Substitutions in a minibinder against an Acinetobacter flavodoxin-like protein

The target was a flavodoxin-like domain-containing protein from Acinetobacter.

Target sequence: MNILVTYASMTGTAEFVSEELHDQLEGMGLSSTLLDMGDLDIEQIKAFDKVIICSSSYGAGDVPSNGAKFYKALTEAQLDLSSIDFAVCGIGDGSYVHTFCGAAKKFQAALQQAKANEFSEALFHDCRKDDEPEVKAVEWVTDIFAGCPT

Starting binder sequence: SEKEEYRNAAPDYVEELAEKYPELIDDLYSIGEGYVVDVDRDSGFDKDKKLAEVKKALDARVAAAQQ

Predicted starting complex, target first:
Amino acid sequence: MNILVTYASMTGTAEFVSEELHDQLEGMGLSSTLLDMGDLDIEQIKAFDKVIICSSSYGAGDVPSNGAKFYKALTEAQLDLSSIDFAVCGIGDGSYVHTFCGAAKKFQAALQQAKANEFSEALFHDCRKDDEPEVKAVEWVTDIFAGCPT
Amino acid sequence: SEKEEYRNAAPDYVEELAEKYPELIDDLYSIGEGYVVDVDRDSGFDKDKKLAEVKKALDARVAAAQQ
Repeated sequence: MNILVTYASMTGTAEFVSEELHDQLEGMGLSSTLLDMGDLDIEQIKAFDKVIICSSSYGAGDVPSNGAKFYKALTEAQLDLSSIDFAVCGIGDGSYVHTFCGAAKKFQAALQQAKANEFSEALFHDCRKDDEPEVKAVEWVTDIFAGCPT
Repeated sequence: SEKEEYRNAAPDYVEELAEKYPELIDDLYSIGEGYVVDVDRDSGFDKDKKLAEVKKALDARVAAAQQ
């Protein structure tokens, strides 16, 4: 089973969380590839059995700029990702109640519209409640793959 | 700490602007969140500079709406 971990972040939190997810998956004996979403071509995701999206929000309110190309590709007409399983890890701040984890939720919706299968309940982490999003994300992925054969 | 002062002050300003410009509430909140999430990992963090940056972005959004 090949797992892609890809992140959208400009200043490092989703990148750090994704690095910890990648390390945990490999420590569990799973094959994991870690990519900056700015380096991800939409055709590459078809080589993976599962895709984990980790995103924070940035600047002018939408997906981080390194996720913009991939997000645009996901929203193109006639895209069919029905062979792809995905899960979403969002990192946000609960002080911003109207748009909490907005970028992560945009990726989730775009993947669902492209017919991808969400194989686990998303994690939407509130940094105001807990300042260790990487610990919560590692617990989340560990629970998802508990008892998975290597 | 200066990071906690920033985390409190930025949402307060967003809420102040959202009360004055309720039609912009989603944009104002999105901008606020986009400037706060990575604060803990910013090794060069300067509260006054960061607060000025987010306020400038919020004020620019309001100004764009007024033309």

All structures and outcomes described here were predicted by computation, and none was measured experimentally.

The first variant put aspartate in place of Ser30 and threonine in place of Gly32, both in the binder's second helix. Ser30 had hydrogen-bonded to the target's Gly61 backbone and Thr99, while Gly32 only grazed Tyr96. Predicted binding was worse than that of the parent sequence, here the starting design. The variant could not be placed reliably on the target. Aspartate cannot donate a hydrogen bond as serine's hydroxyl does, and threonine adds bulk, so either might have been responsible.

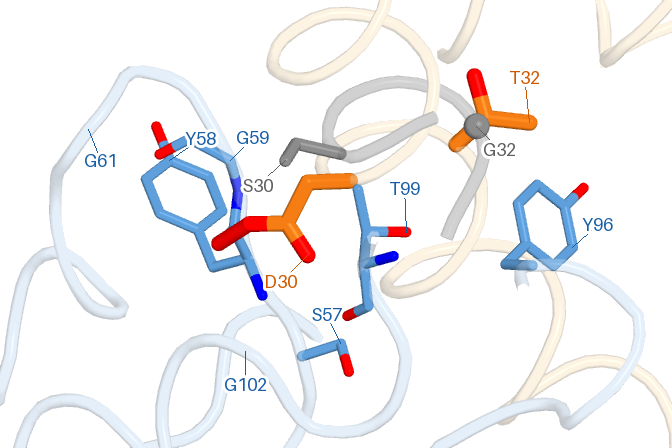
Aspartate at 30 and threonine at 32 near the target's Gly61, Tyr96 and Thr99, with old side chains gray, new ones orange and target residues blue. Here and below, any dashes link polar atoms that lie close in one sampled model; the text counts only contacts that most of the models share.

Next, in the same helix, came phenylalanine in place of Tyr29 and isoleucine in place of Glu33. Tyr29 had rested against the target's Tyr96, His98 and Thr99. Glu33 had lain against Gly92, Tyr96 and Phe100, hydrogen-bonding to Ser57 and the backbone of Asp93 and Cys101. The predicted affinity was much lower, and no dependable complex emerged. Phenylalanine kept the ring, whereas isoleucine could make none of glutamate's side-chain hydrogen bonds, which made it the likelier cause.

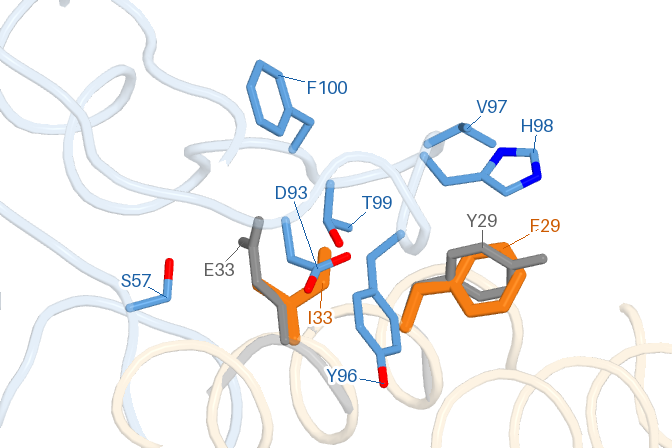
Phenylalanine at 29 and isoleucine at 33, overlaid on the parent pose near the target's Ser57, Tyr96 and His98.

Another variant had glutamate in place of Arg7, in the first helix, and glutamine in place of Glu33. Arg7 had formed a salt bridge with the target's Asp93 and a backbone hydrogen bond to Arg128; Glu33 had bonded to Ser57 and nearby backbone. In the prediction, this binder greatly underperformed the parent sequence. Its position on the target was uncertain. Reversing a charge beside Asp93 and neutralizing residue 33 could each have been costly.

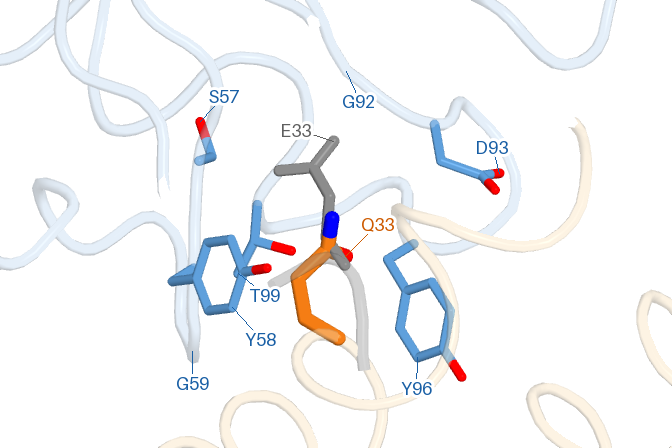
Glutamine at 33 near the target's Ser57, Gly92, Asp93 and Tyr96.

Aspartate was then tried alone in place of the binder's Glu33, which had reached the target's Ser57, Asp93 and Cys101. In terms of predicted binding, the variant was severely impaired, with no trustworthy docked structure. Aspartate carries the same charge on a chain shorter by one methylene. Charge alone therefore seemed insufficient: the carboxylate probably had to extend far enough to meet its hydrogen-bond donors.

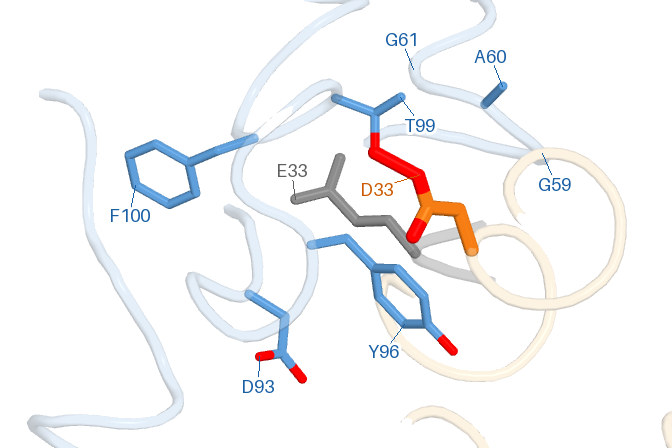
Aspartate at 33 near the target's Asp93, Tyr96, Thr99 and Phe100.

The following variant placed tyrosine at the binder's Val14, in the first helix, and serine at Asp38, in the second. Val14 had brushed the target's Tyr96, and Asp38 had hydrogen-bonded to Thr11 and Thr13. With these in place, the binder plausibly bound far worse, according to the prediction. Its contacts could not be established. Serine might have been a poor substitute for a carboxylate accepting bonds from threonines, or tyrosine might have crowded Tyr96.

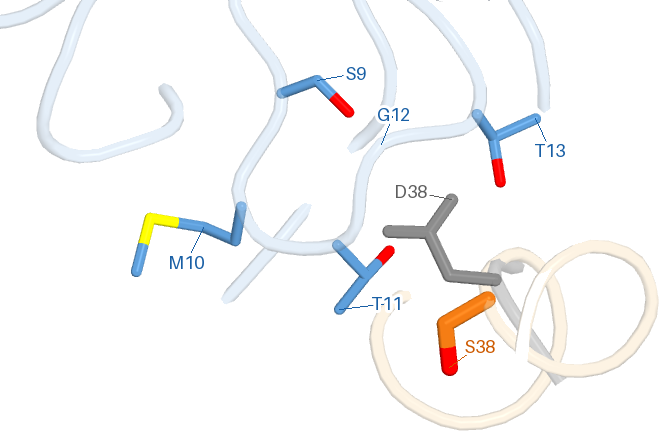
Serine at 38 beside the target's Ser9 to Thr13.

Aspartate in place of Glu33 was also combined with tryptophan in place of Tyr35. The binder's Glu33 had bonded to the target's Ser57 and neighboring backbone, whereas Tyr35 had no consistent contact. The prediction suggested that this variant might well bind far less tightly than the parent sequence. No clear binding arrangement was found. Shortening residue 33 had already been enough for such a loss, and tryptophan evidently did not compensate.

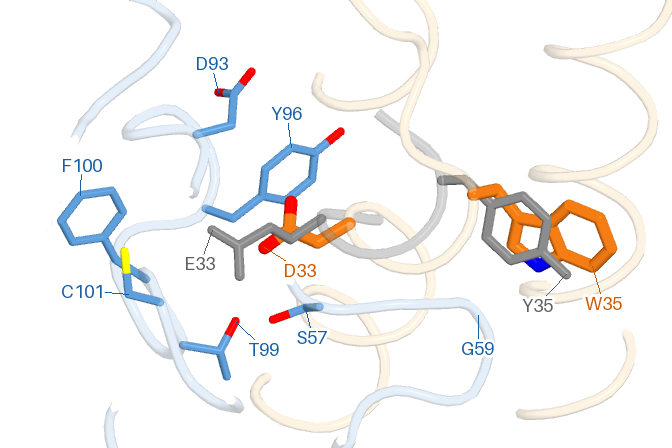
Aspartate at 33 and tryptophan at 35, overlaid on the parent pose near the target's Ser57, Asp93 and Cys101.

In the binder's first helix, aspartate went in place of Asn8 and methionine in place of Ala10. Asn8 had hydrogen-bonded to the target's Arg128, and Ala10 had lightly touched Tyr96. Computed binding was worse than that of the parent sequence, and the docking was unreliable. An acid near arginine and a larger nonpolar group near tyrosine both look chemically reasonable, so the original contacts did not explain the result.

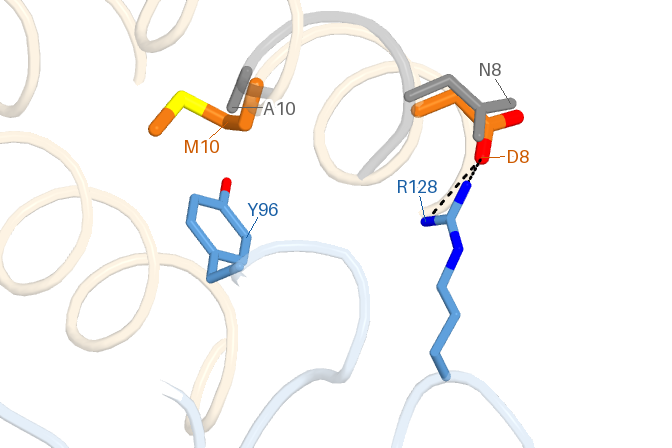
Aspartate at 8 and methionine at 10 near the target's Tyr96 and Arg128.

Glycine in place of the binder's Glu4 was paired with glutamine in place of Glu33. Glu4, in the first helix, had formed a salt bridge with the target's Arg128, and Glu33 had bonded to Ser57, Asp93 and Cys101. The modelled affinity was much lower, with no credible placement. Glycine removed the salt bridge and tends to loosen helices, while glutamine traded a charged oxygen for a hydrogen-bond donor. Either change could have mattered.

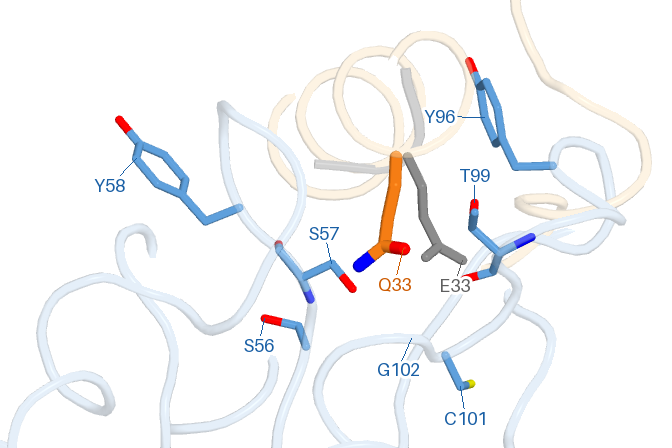
Glutamine at 33, overlaid on the parent pose near the target's Ser57, Tyr96 and Cys101.

Leucine was then introduced in place of both Pro11, in the first helix, and Ile25, in the second. Pro11 had sat against the target's Ser95 and Tyr96, and Ile25 against His98. This binder was predicted to outperform the parent sequence, and it became the new parent. Leu11 lay against Tyr96 and hydrogen-bonded to it through its own backbone, while Leu25 retained the His98 contact. Replacing proline frees a backbone NH, and leucine suits helices, which might have helped, although neither substitution was tested alone.

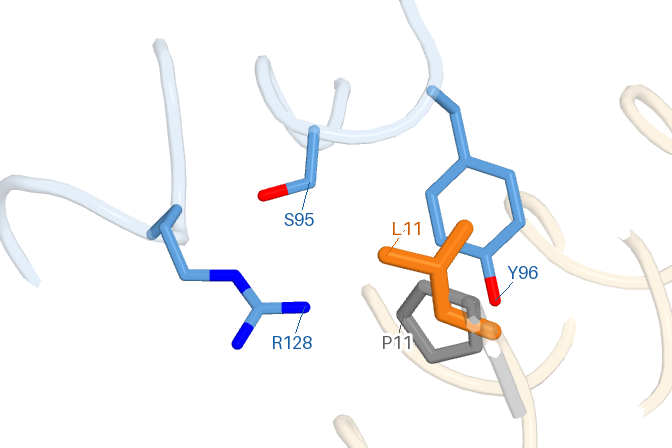
Leucine at 11 near the target's Ser95, Tyr96 and Arg128.

In this parent, isoleucine alone went in place of Glu33, which now hydrogen-bonded to the target's Thr99 as well as the backbone of Asp93 and Cys101. Predicted binding was badly impaired, and no well-defined complex resulted. Although Tyr96 and Phe100 flanked the site, hydrophobic contact apparently could not replace the carboxylate, perhaps because it left the target's polar groups without partners.

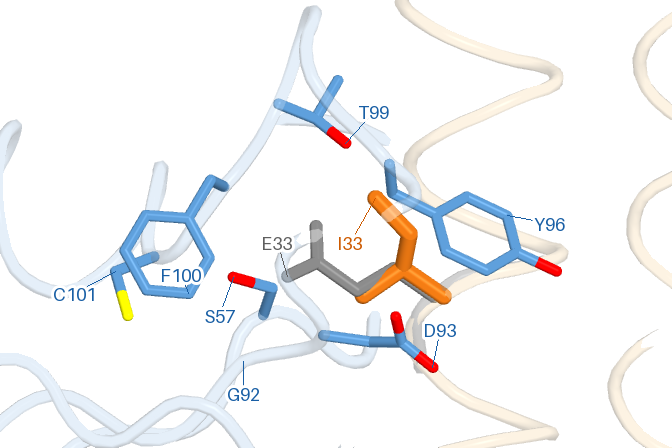
Isoleucine at 33, overlaid on the parent pose near the target's Asp93, Thr99, Phe100 and Cys101.

The next variant carried glutamine in place of Asn8 and leucine in place of Tyr29. The binder's Asn8 had bonded to the target's Arg128, and Tyr29 had covered Tyr96, His98 and Thr99. By the model's account, it plausibly bound much worse than the parent sequence. Where it sat remained unresolved. Leucine lacks tyrosine's broad, flat face, and the longer glutamine might have misplaced the amide; their effects could not be separated.

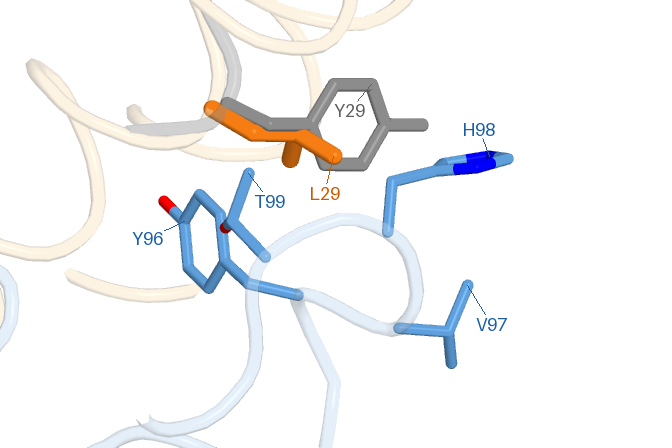
Leucine at 29, overlaid on the parent pose near the target's Tyr96, His98 and Thr99.

Tryptophan in place of Leu11 came with isoleucine in place of Tyr35. The binder's Leu11 had nestled against the target's Tyr96 with a backbone hydrogen bond, while Tyr35 made no lasting contact. On the computed evidence, this variant might well bind far less tightly than the parent sequence. It gave no convincing docked arrangement. Tryptophan could have been too large beside Tyr96, or the beta-branched isoleucine could have unsettled the second helix.

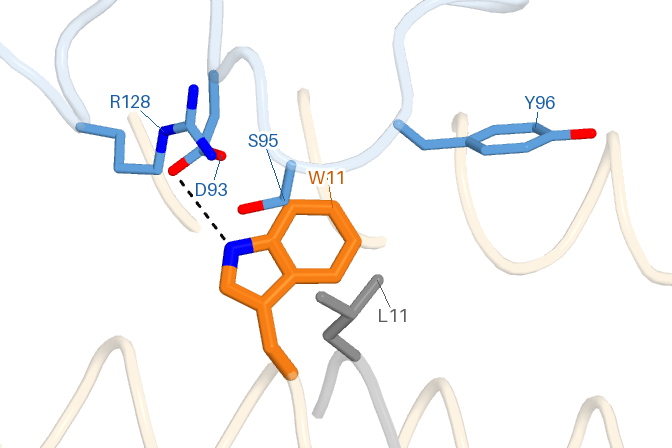
Tryptophan at 11 near the target's Asp93, Ser95, Tyr96 and Arg128.

Arginine was tried in place of the binder's Glu33, the hydrogen-bond partner of the target's Asp93, Thr99 and Cys101. Predicted binding was far worse than that of the parent sequence, and the contacts were left undefined. Arginine is longer, positive and a hydrogen-bond donor, probably a poor match for a site that appeared to need an acceptor of glutamate's length.

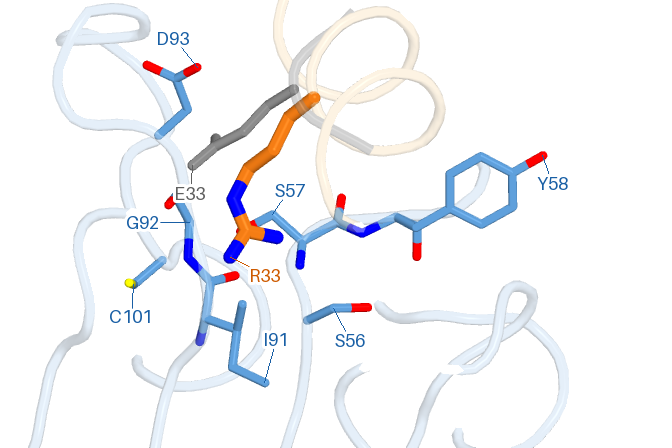
Arginine at 33, overlaid on the parent pose near the target's Ser57, Gly92, Asp93 and Cys101.

Another variant had alanine in place of Arg7 and lysine in place of Glu33. In this parent, Arg7 only skimmed the target's Tyr96, Cys127 and Arg128, while Glu33 bonded to Asp93, Thr99 and Cys101. The expected affinity was much lower, and the binder had no reliable position. Lysine was the likelier cause, since it reversed the charge just as arginine had, though alanine could have contributed.

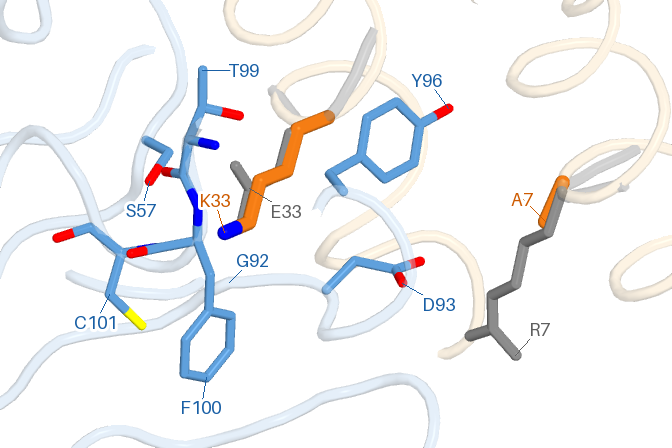
Lysine at 33 and alanine at 7, overlaid on the parent pose near the target's Ser57, Asp93, Tyr96 and Cys101.

Serine then went in place of Val36, a second-helix residue that had pressed against the target's Asp93 and Tyr96. In the prediction, this binder greatly outperformed the parent sequence, and it was carried forward. Ser36 stayed against Asp93 and now hydrogen-bonded to it. Elsewhere, the binder's Arg7 settled against Cys127, and Leu11 lost its backbone bond to Tyr96, suggesting that bond was dispensable. The gain probably came from giving the acidic Asp93 a small polar partner instead of a nonpolar neighbor.

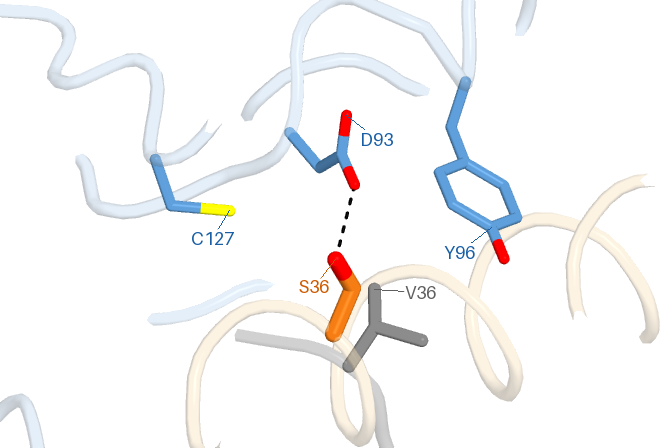
Serine at 36 near the target's Asp93, Tyr96 and Cys127.

Further along that helix, glutamate went in place of Asp38 and alanine in place of Asp40. Asp38 had hydrogen-bonded to the target's Thr11, and Asp40 had sat against the similarly charged Asp131. Predicted binding was improved, and both substitutions were kept. Glu38 bonded to Thr11 and to both the side chain and backbone of Thr13, while Ala40 rested on Asp131. The binder's Arg7 gained a salt bridge with Asp131, and its Arg41 lost one with Glu134. Longer reach and relief of repulsion were both plausible reasons, but neither was isolated.

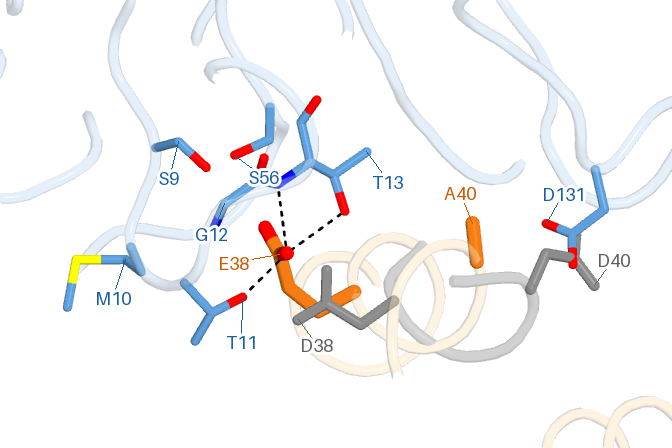
Glutamate at 38 and alanine at 40 near the target's Thr11, Thr13 and Asp131.

That variant was the best overall, with a confidently modelled interface and far better predicted binding than the starting design. It carried Leu11, Leu25, Ser36, Glu38 and Ala40.

Final binder sequence: SEKEEYRNAALDYVEELAEKYPELLDDLYSIGEGYSVEVARDSGFDKDKKLAEVKKALDARVAAAQQ

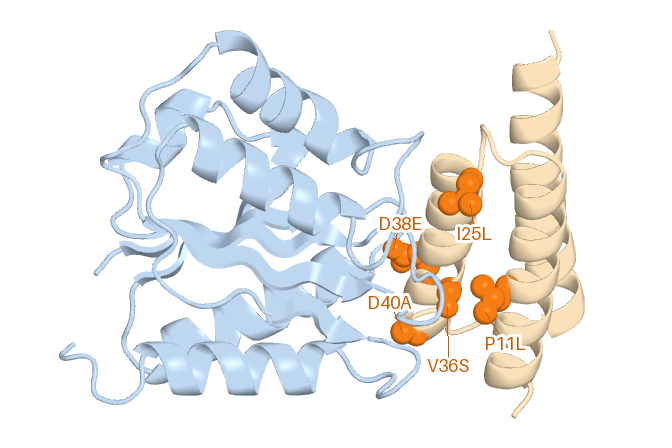
The final complex, with the target pale blue, the binder pale orange and side chains that differ from the start as orange spheres.

Above all, the predictions favored glutamate at binder position 33, reaching the target's Ser57, Thr99 and the backbone of Asp93 and Cys101. Shorter, hydrophobic and positive replacements each fared badly alone, and glutamine did so in pairs. They also favored serine at 36 as a partner for Asp93 and, in combination, glutamate at 38 for Thr11 and Thr13 with a small neutral residue at 40 beside Asp131.

Around this polar center, the favored design set the binder's Leu11, Val14, Leu25 and Tyr29 against the target's Tyr96 to Thr99 loop, Val37 against Ile91 and Gly92, and Arg41 against Thr13 and Phe16. Its Arg7 paired with the target's Asp131, and its Asn8 with Arg128. Large aromatics at 11 or 14, loss of the ring at 29, and an acid at 40 looked best avoided, though that evidence came only from paired substitutions. The clearest thing to avoid was any change to the length or charge of Glu33.